# Fitting a nanobody to an aromatic surface on a DUF192 protein

The site on this DUF192 domain-containing protein is rich in phenylalanine and other hydrophobic side chains, with polar and basic residues among them. A binder has to cover the greasy rings without crowding them or leaving buried polar groups unpaired. The binder here is a nanobody (VHH).

Target sequence: MKEKIYIEGKVVEAYIADTFFKRLTGYMFRKKPHHEAILLKPCNSIHTFFMFFNIDVYLLDENMNVIKKIKNLTPWKILPPMKGVKYVLEVPAT

Starting nanobody: QVQLVESGGGLVQTGDSLRLSCAASGRTSGIVVMGWFRQAPGKERELVAAIALFNGSTYYADFAKGRFTISRDNAKNMLYLRMSSLKPEDTAVYYCAALVVEGFGPNPIYKAYWGQGTQVTVSS

A model of the two together, with the target as the first chain:
Amino acid sequence: MKEKIYIEGKVVEAYIADTFFKRLTGYMFRKKPHHEAILLKPCNSIHTFFMFFNIDVYLLDENMNVIKKIKNLTPWKILPPMKGVKYVLEVPAT
Amino acid sequence: QVQLVESGGGLVQTGDSLRLSCAASGRTSGIVVMGWFRQAPGKERELVAAIALFNGSTYYADFAKGRFTISRDNAKNMLYLRMSSLKPEDTAVYYCAALVVEGFGPNPIYKAYWGQGTQVTVSS
């Protein structure tokens, strides 16, 4: 399922990762992005293992407000549980 | 907790082959990815190869393609790296790593575990 998400003054179409395996997998194994964006919900921790491109990460509260943006997160990283974060939007970095 | 112990390193000559092993123990049921990283003196740790345990997908860094093979024995919780056609630039400490998922509810927790490393030295 996909949804349009308003973020930073623009609309992105996000694949909704709302199951354990959808959230675990994300952009794993993809040489090129297969989705414009992925919304992990619920989510307060992510990994970039087995990714082949950088992503921008938007950390969101329960109302979809941006708490923080992490630019150009590289593969093979873990962001441990982050306080106040309820959703994570992942967007391939340009 | 997951413990990773590497073995099989040593001093070899250019052109030799070597197999590294990594024994995983502890709460291993949550391991979803395993891999090998290496670090040469004065350099950053870099990925060598990885395997996703839930579907068997493998990845190799460009320098490893055609020379190195990652494999796993699920029954023994062993990860292997077979290295062939070794070169002096392959000299490094080789680390085993695991990505673990803890808590299988709607908010899984990811953790990475690292071994202590095993030295590989390739002489000319």

All structures and binding outcomes are predictions of the interface and its quality, untested by experiment. Residues are numbered sequentially along each chain, not by an antibody scheme. Each mutant is built on the current lead, the best design so far.

## 1. Val33Ala + Asn107Ser

In the starting binder, Val33 of CDR1 rests against target Phe49 and Phe50, and Asn107 of CDR3 against target Pro42. In silico, the mutant's affinity improves over the start, and it becomes the current lead.

Ala33 keeps the Phe50 contact, and binder Phe37 now reaches that ring too. Ser107 hydrogen-bonds to target Asn44, while the backbones of binder Pro106 and Pro108 gain hydrogen bonds to target Asn44 and Ser45, respectively. Smaller side chains may let the surfaces settle closer, though neither change can be credited alone.

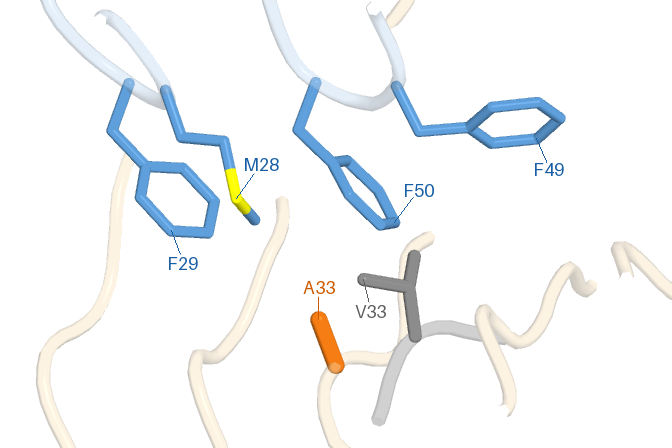
Val33Ala near target Met28, Phe29, Phe49 and Phe50, with the old side chain gray, the new one orange and target residues blue. Throughout, dashed lines are the polar contacts of just the one model drawn; only those that persist from model to model count as bonds in the text.

## 2. Tyr59Gln

In the current lead, Tyr59 of CDR2 lies against target Phe29. With Tyr59Gln in place, predicted binding falls.

The glutamine meets target Phe52 and Trp76 instead, and binder Phe37 and Leu47 lose touch with target Phe50. A polar amide is probably a poor partner for this cluster of rings. Tyrosine stays.

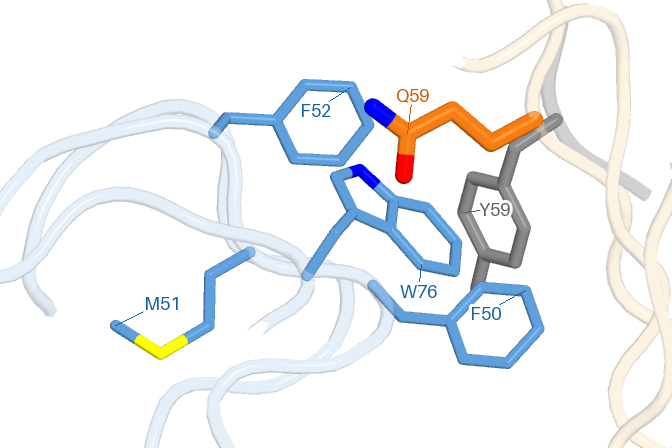
Tyr59Gln among target Phe50, Met51, Phe52 and Trp76, with the old binder laid onto the new pose.

## 3. Gly105Met

Binder Gly105, in CDR3, only grazes target Phe20 and Arg23. Gly105Met probably leaves the nanobody binding about as tightly, according to the prediction.

The methionine finds no lasting partner. The pose shifts, so that CDR2 gains contacts with target Met28, Phe50 and Trp76 while the framework loses some with target Phe50 and Phe52. These may offset each other, and the change is not kept.

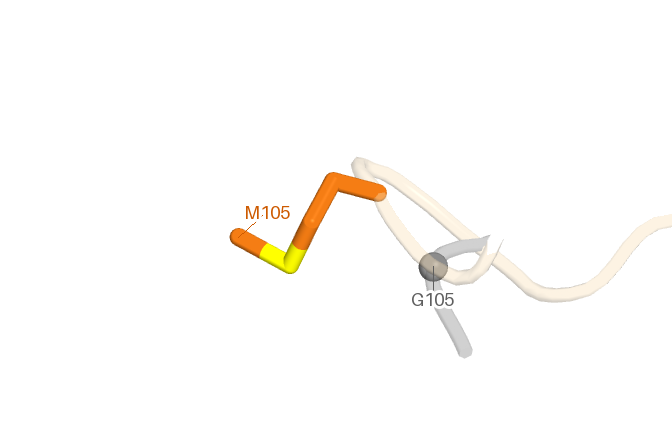
Gly105Met, with no target residue close enough to be drawn.

## 4. Tyr59Lys

Lysine replaces the CDR2 tyrosine that touches target Phe29. The binder bearing Tyr59Lys is predicted to underperform the current lead.

Lys59 contacts target Phe52 but not Phe29, and binder Leu47 separates from target Phe50. As with glutamine, a polar tip seems ill suited here, and the positive charge of nearby target Lys31 may add to the cost.

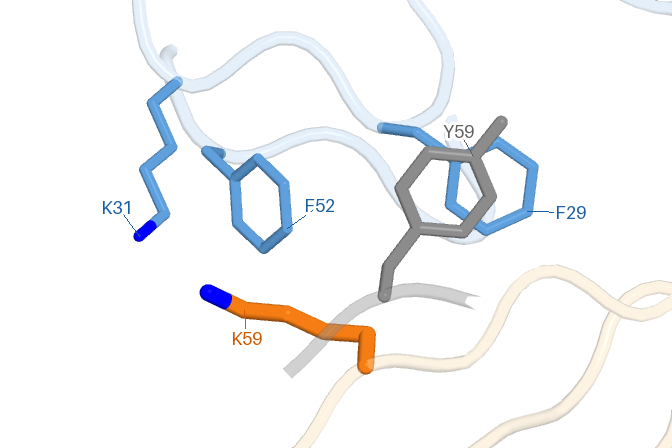
Tyr59Lys beside target Phe29, Lys31 and Phe52.

## 5. Pro108Gly + Ile109Leu

In the binder's CDR3, the Pro108 backbone hydrogen-bonds to target Ser45, and Ile109 leans on target Pro81. Computed affinity for this mutant declines relative to the current lead.

Leu109 still meets Pro81, but Gly108 loses the hydrogen bond. New CDR2 contacts with target Thr25 and Phe52 do not make up the difference. A looser loop is a plausible cause, though this pair alone cannot separate the two changes.

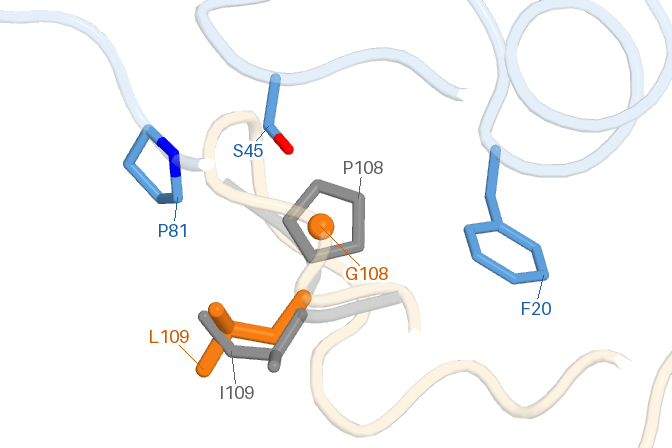
Pro108Gly + Ile109Leu near target Phe20, Ser45 and Pro81.

## 6. Pro108Gly

This mutant changes only the binder proline whose backbone bonds to target Ser45. With Pro108Gly in place, modelled binding falls, so this change is harmful even without Ile109Leu.

The Ser45 bond disappears again, neighbouring hydrogen bonds rearrange, and binder Phe104 leaves target Phe20. Proline restricts the backbone whereas glycine frees it, so Pro108 likely holds CDR3 in a shape that matches the target.

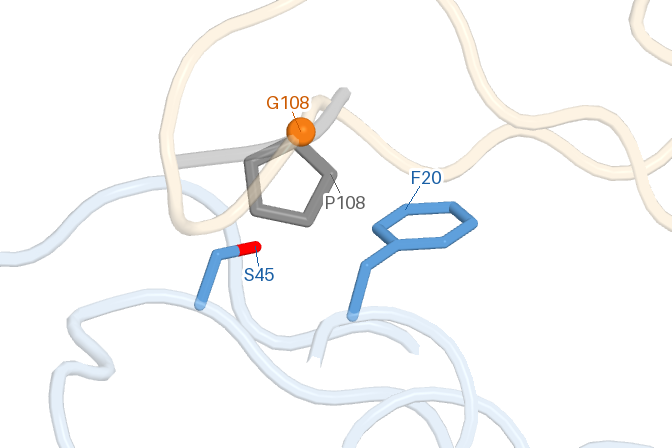
Pro108Gly beside target Phe20 and Ser45.

## 7. Phe54Val

Binder Phe54, in CDR2, sits against Leu24 on a target helix. Phe54Val is expected to leave the nanobody binding less tightly.

Valine makes no persistent target contact and appears too short to reach the helix. Binder Ala33 and Leu47 also lose target Phe50, and a salt bridge between binder Asp62 and target Lys31 breaks.

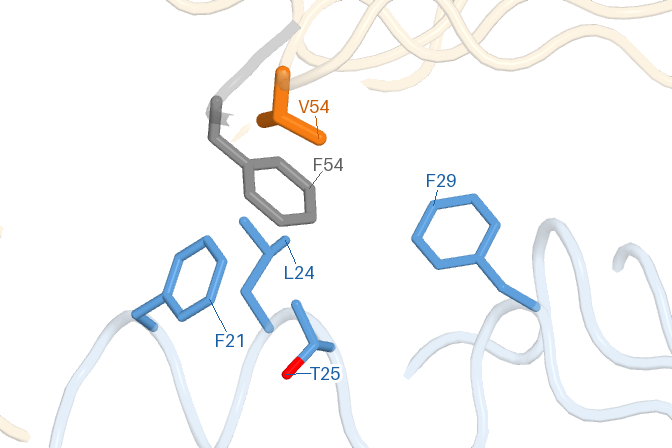
Phe54Val facing target Phe21, Leu24, Thr25 and Phe29.

## 8. Tyr110Leu + Lys111Val

Binder Tyr110, in CDR3, nestles among target Leu24, Ile46, His47 and Ile78, while its neighbour Lys111 just brushes Ile78. The binder bearing both changes is predicted to underperform the current lead by a wide margin.

No reliable bound arrangement emerges, so there are no new contacts to interpret. Loss of the well-surrounded tyrosine is the likelier cause, but the pair does not establish that.

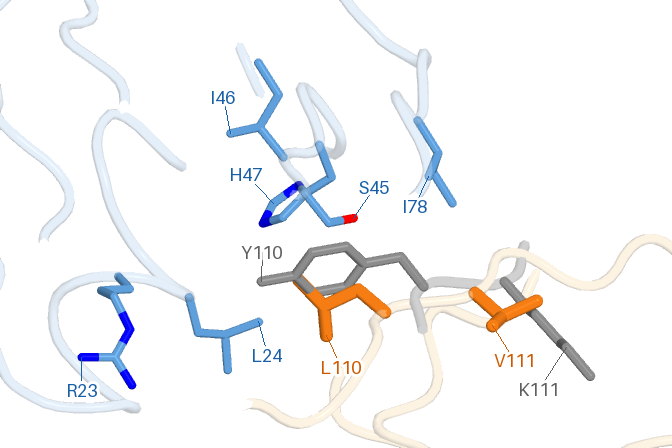
Tyr110Leu + Lys111Val near target Leu24, Ile46, His47 and Ile78.

## 9. Tyr110His

Histidine puts a smaller, more polar ring where binder Tyr110 meets target Leu24, Ile46, His47 and Ile78. In silico, affinity declines relative to the current lead.

His110 keeps Ile46, His47 and Ile78 and adds a hydrogen bond to target Ser45, but no longer reaches Leu24. The new bond apparently does not repay the loss of tyrosine's larger hydrophobic face.

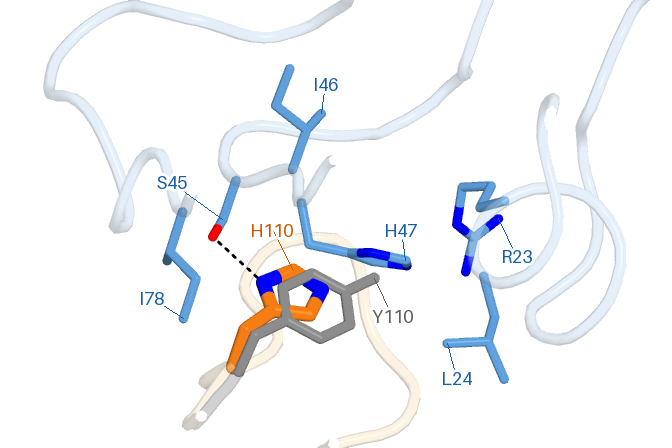
Tyr110His among target Leu24, Ser45, Ile46, His47 and Ile78.

## 10. Phe54Leu

Leucine replaces the CDR2 ring that rests on target Leu24. With Phe54Leu in place, computed binding falls.

Leu54 touches target Phe21 instead, and binder Leu47 loses target Phe50. Since valine and leucine both fall short, hydrophobicity alone seems insufficient, and the reach or flat face of phenylalanine probably matters.

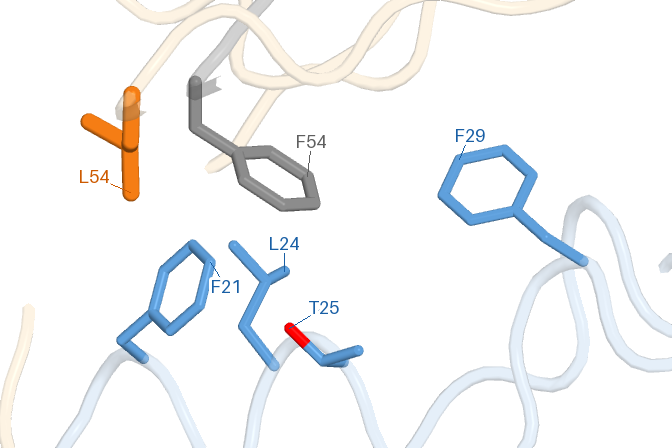
Phe54Leu facing target Phe21, Leu24, Thr25 and Phe29.

## 11. Tyr59Val

A short, branched side chain replaces binder Tyr59 next to target Phe29. By the prediction, Tyr59Val probably leaves the nanobody binding more tightly, and it joins Val33Ala and Asn107Ser in the current lead.

Val59 holds Phe29 and also engages target Phe52, with no contacts lost elsewhere. Glutamine and lysine each reach Phe52 but give up Phe29. A compact, wholly nonpolar group seems to suit the space between these rings better than either of them or tyrosine.

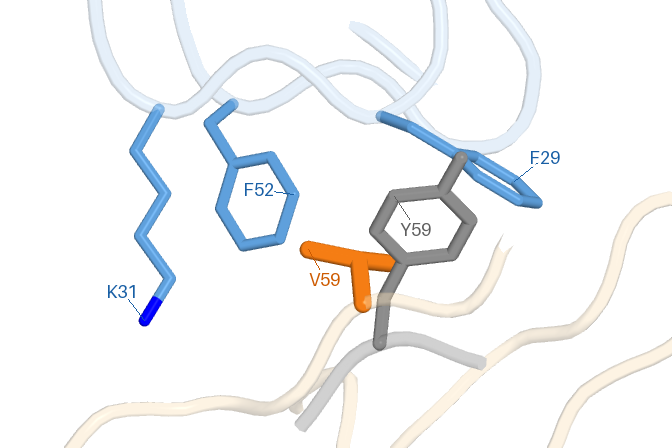
Tyr59Val beside target Phe29, Lys31 and Phe52.

## 12. Phe104Arg + Pro108Phe

In the binder's CDR3, Phe104 and Pro108 both lie against target Phe20, and the proline's backbone bonds to target Ser45. The binder bearing this pair is predicted to fall far behind the current lead.

Arg104 has no stable partner, while Phe108 meets target Phe20 and Arg23 without the Ser45 bond. The pose shifts, and despite some new contacts, binder Phe37 and Leu47 come off target Phe50. Added positive charge near Arg23, loss of the proline's rigidity, or both could be responsible.

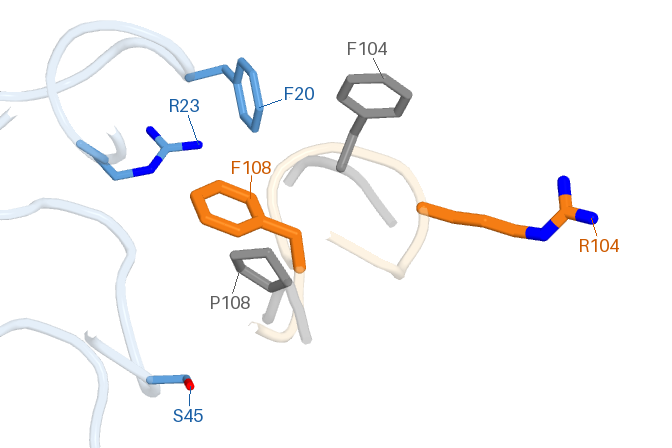
Phe104Arg + Pro108Phe near target Phe20, Arg23 and Ser45.

## 13. Gly35Leu + Ala52Arg

Binder Gly35, in CDR1, is at the edge of contact with target Phe50, and Ala52, in CDR2, abuts target Phe29. In silico, the mutant's affinity declines steeply relative to the current lead.

The complex cannot be modelled with confidence, so contacts offer no explanation. Both changes add considerable bulk, and either may crowd out the target's rings.

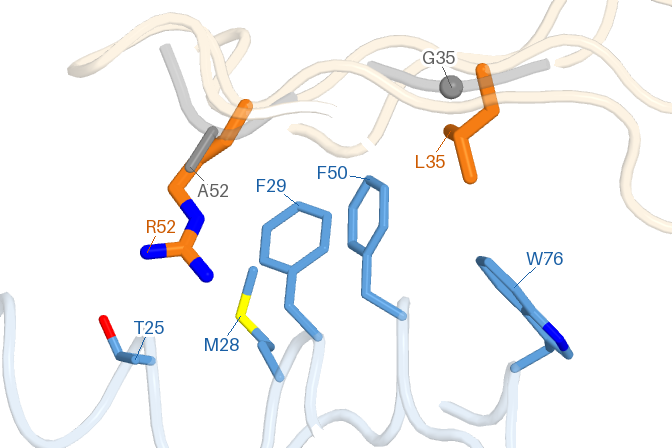
Gly35Leu + Ala52Arg near target Thr25, Met28, Phe29, Phe50 and Trp76.

## 14. Ala112Gly

Binder Ala112, near the end of CDR3, touches target Phe49. With Ala112Gly in place, predicted binding rises, and the change is carried into the current lead.

Gly112 only skims target Phe49 and Ile78. Binder Leu47 loses target Trp76, and binder Trp114 loses Phe49, so the contacts do not explain the gain. Glycine might relieve strain at the base of the loop, but that is conjecture.

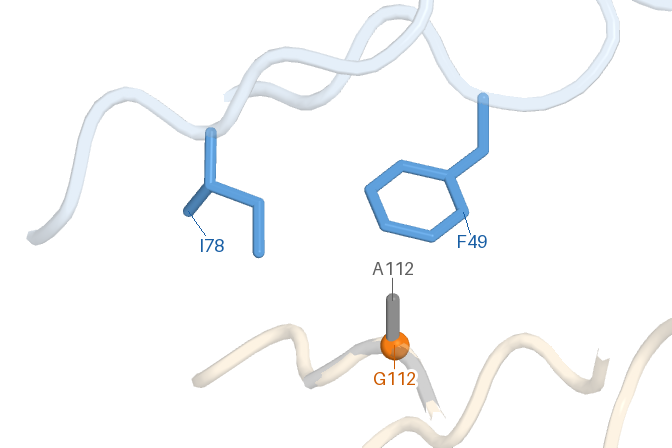
Ala112Gly beside target Phe49 and Ile78.

## 15. Tyr110Leu

In the current lead, Tyr110 contacts target Ile46, His47 and Ile78, and this time binder Lys111 is left alone. Tyr110Leu is expected to leave the nanobody binding far less tightly.

Again no trustworthy pose is found, so the leucine is enough to cause a large predicted loss without Lys111Val. Given the milder decline with histidine, this position appears to need an aromatic ring.

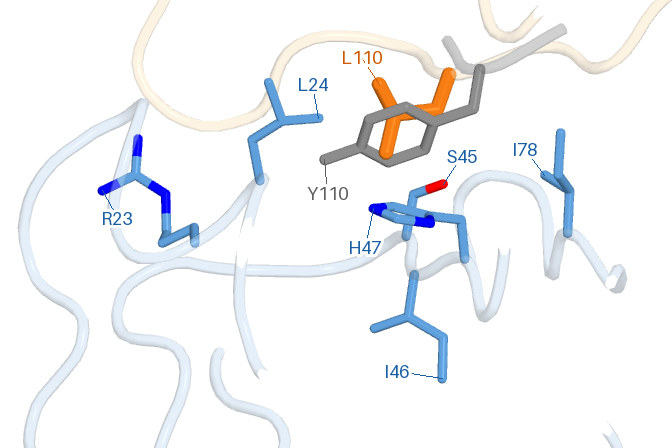
Tyr110Leu among target Leu24, Ile46, His47 and Ile78.

## 16. Ile51Leu

Binder Ile51, in CDR2, makes only glancing contact with target Phe29. The binder bearing Ile51Leu is predicted to perform like the current lead.

Leu51 is just as marginal to the interface, which probably explains why swapping isomers matters little. Isoleucine stays.

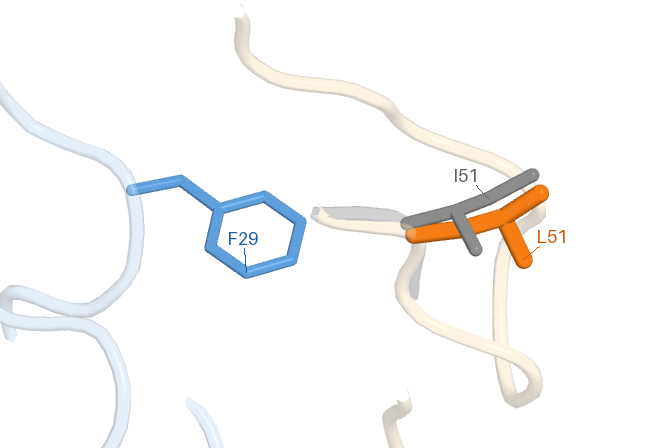
Ile51Leu near target Phe29.

## What the predictions favor

The best design overall carries Val33Ala + Tyr59Val + Asn107Ser + Ala112Gly. Its predicted binding is far better than that of the start, and its interface is modelled with confidence.

Final nanobody: QVQLVESGGGLVQTGDSLRLSCAASGRTSGIVAMGWFRQAPGKERELVAAIALFNGSTVYADFAKGRFTISRDNAKNMLYLRMSSLKPEDTAVYYCAALVVEGFGPSPIYKGYWGQGTQVTVSS

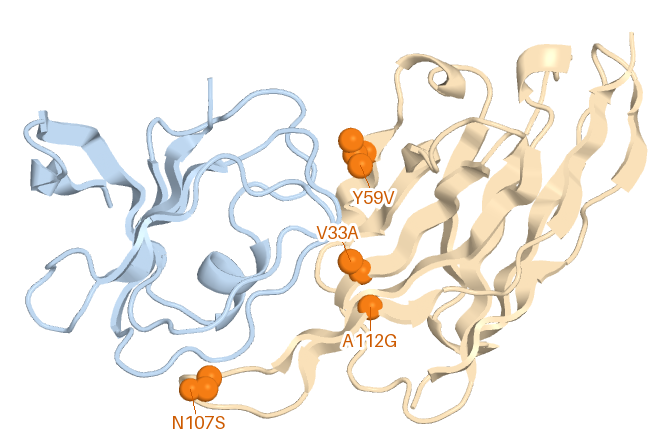
The whole final complex, with the target pale blue, the binder pale orange and side chains that differ from the start as orange spheres.

The predictions favor aromatic rings at two binder positions: Tyr110 against target Ile46, His47 and Ile78, and Phe54 against target Phe21 and Leu24. Where the target supplies the rings, at Phe29, Phe50 and Phe52, they favor compact nonpolar partners such as binder Ala33, Ala52 and Val59, flanked by framework Phe37 and Leu47. Loss of those framework contacts often accompanies weaker predicted binding, though not always.

At the polar edge, the favored CDR3 has Ser107 bonded to target Asn44 and a rigid Pro108 presenting its backbone to target Ser45. Glycine is preferred to alanine at binder position 112, for reasons that remain unclear.

The changes to avoid in the binder are glutamine or lysine at 59, smaller aliphatic residues at 54, leucine or histidine at 110, and glycine at 108. Gly35Leu + Ala52Arg and Phe104Arg + Pro108Phe are strongly disfavored as pairs, with the share of each change unresolved.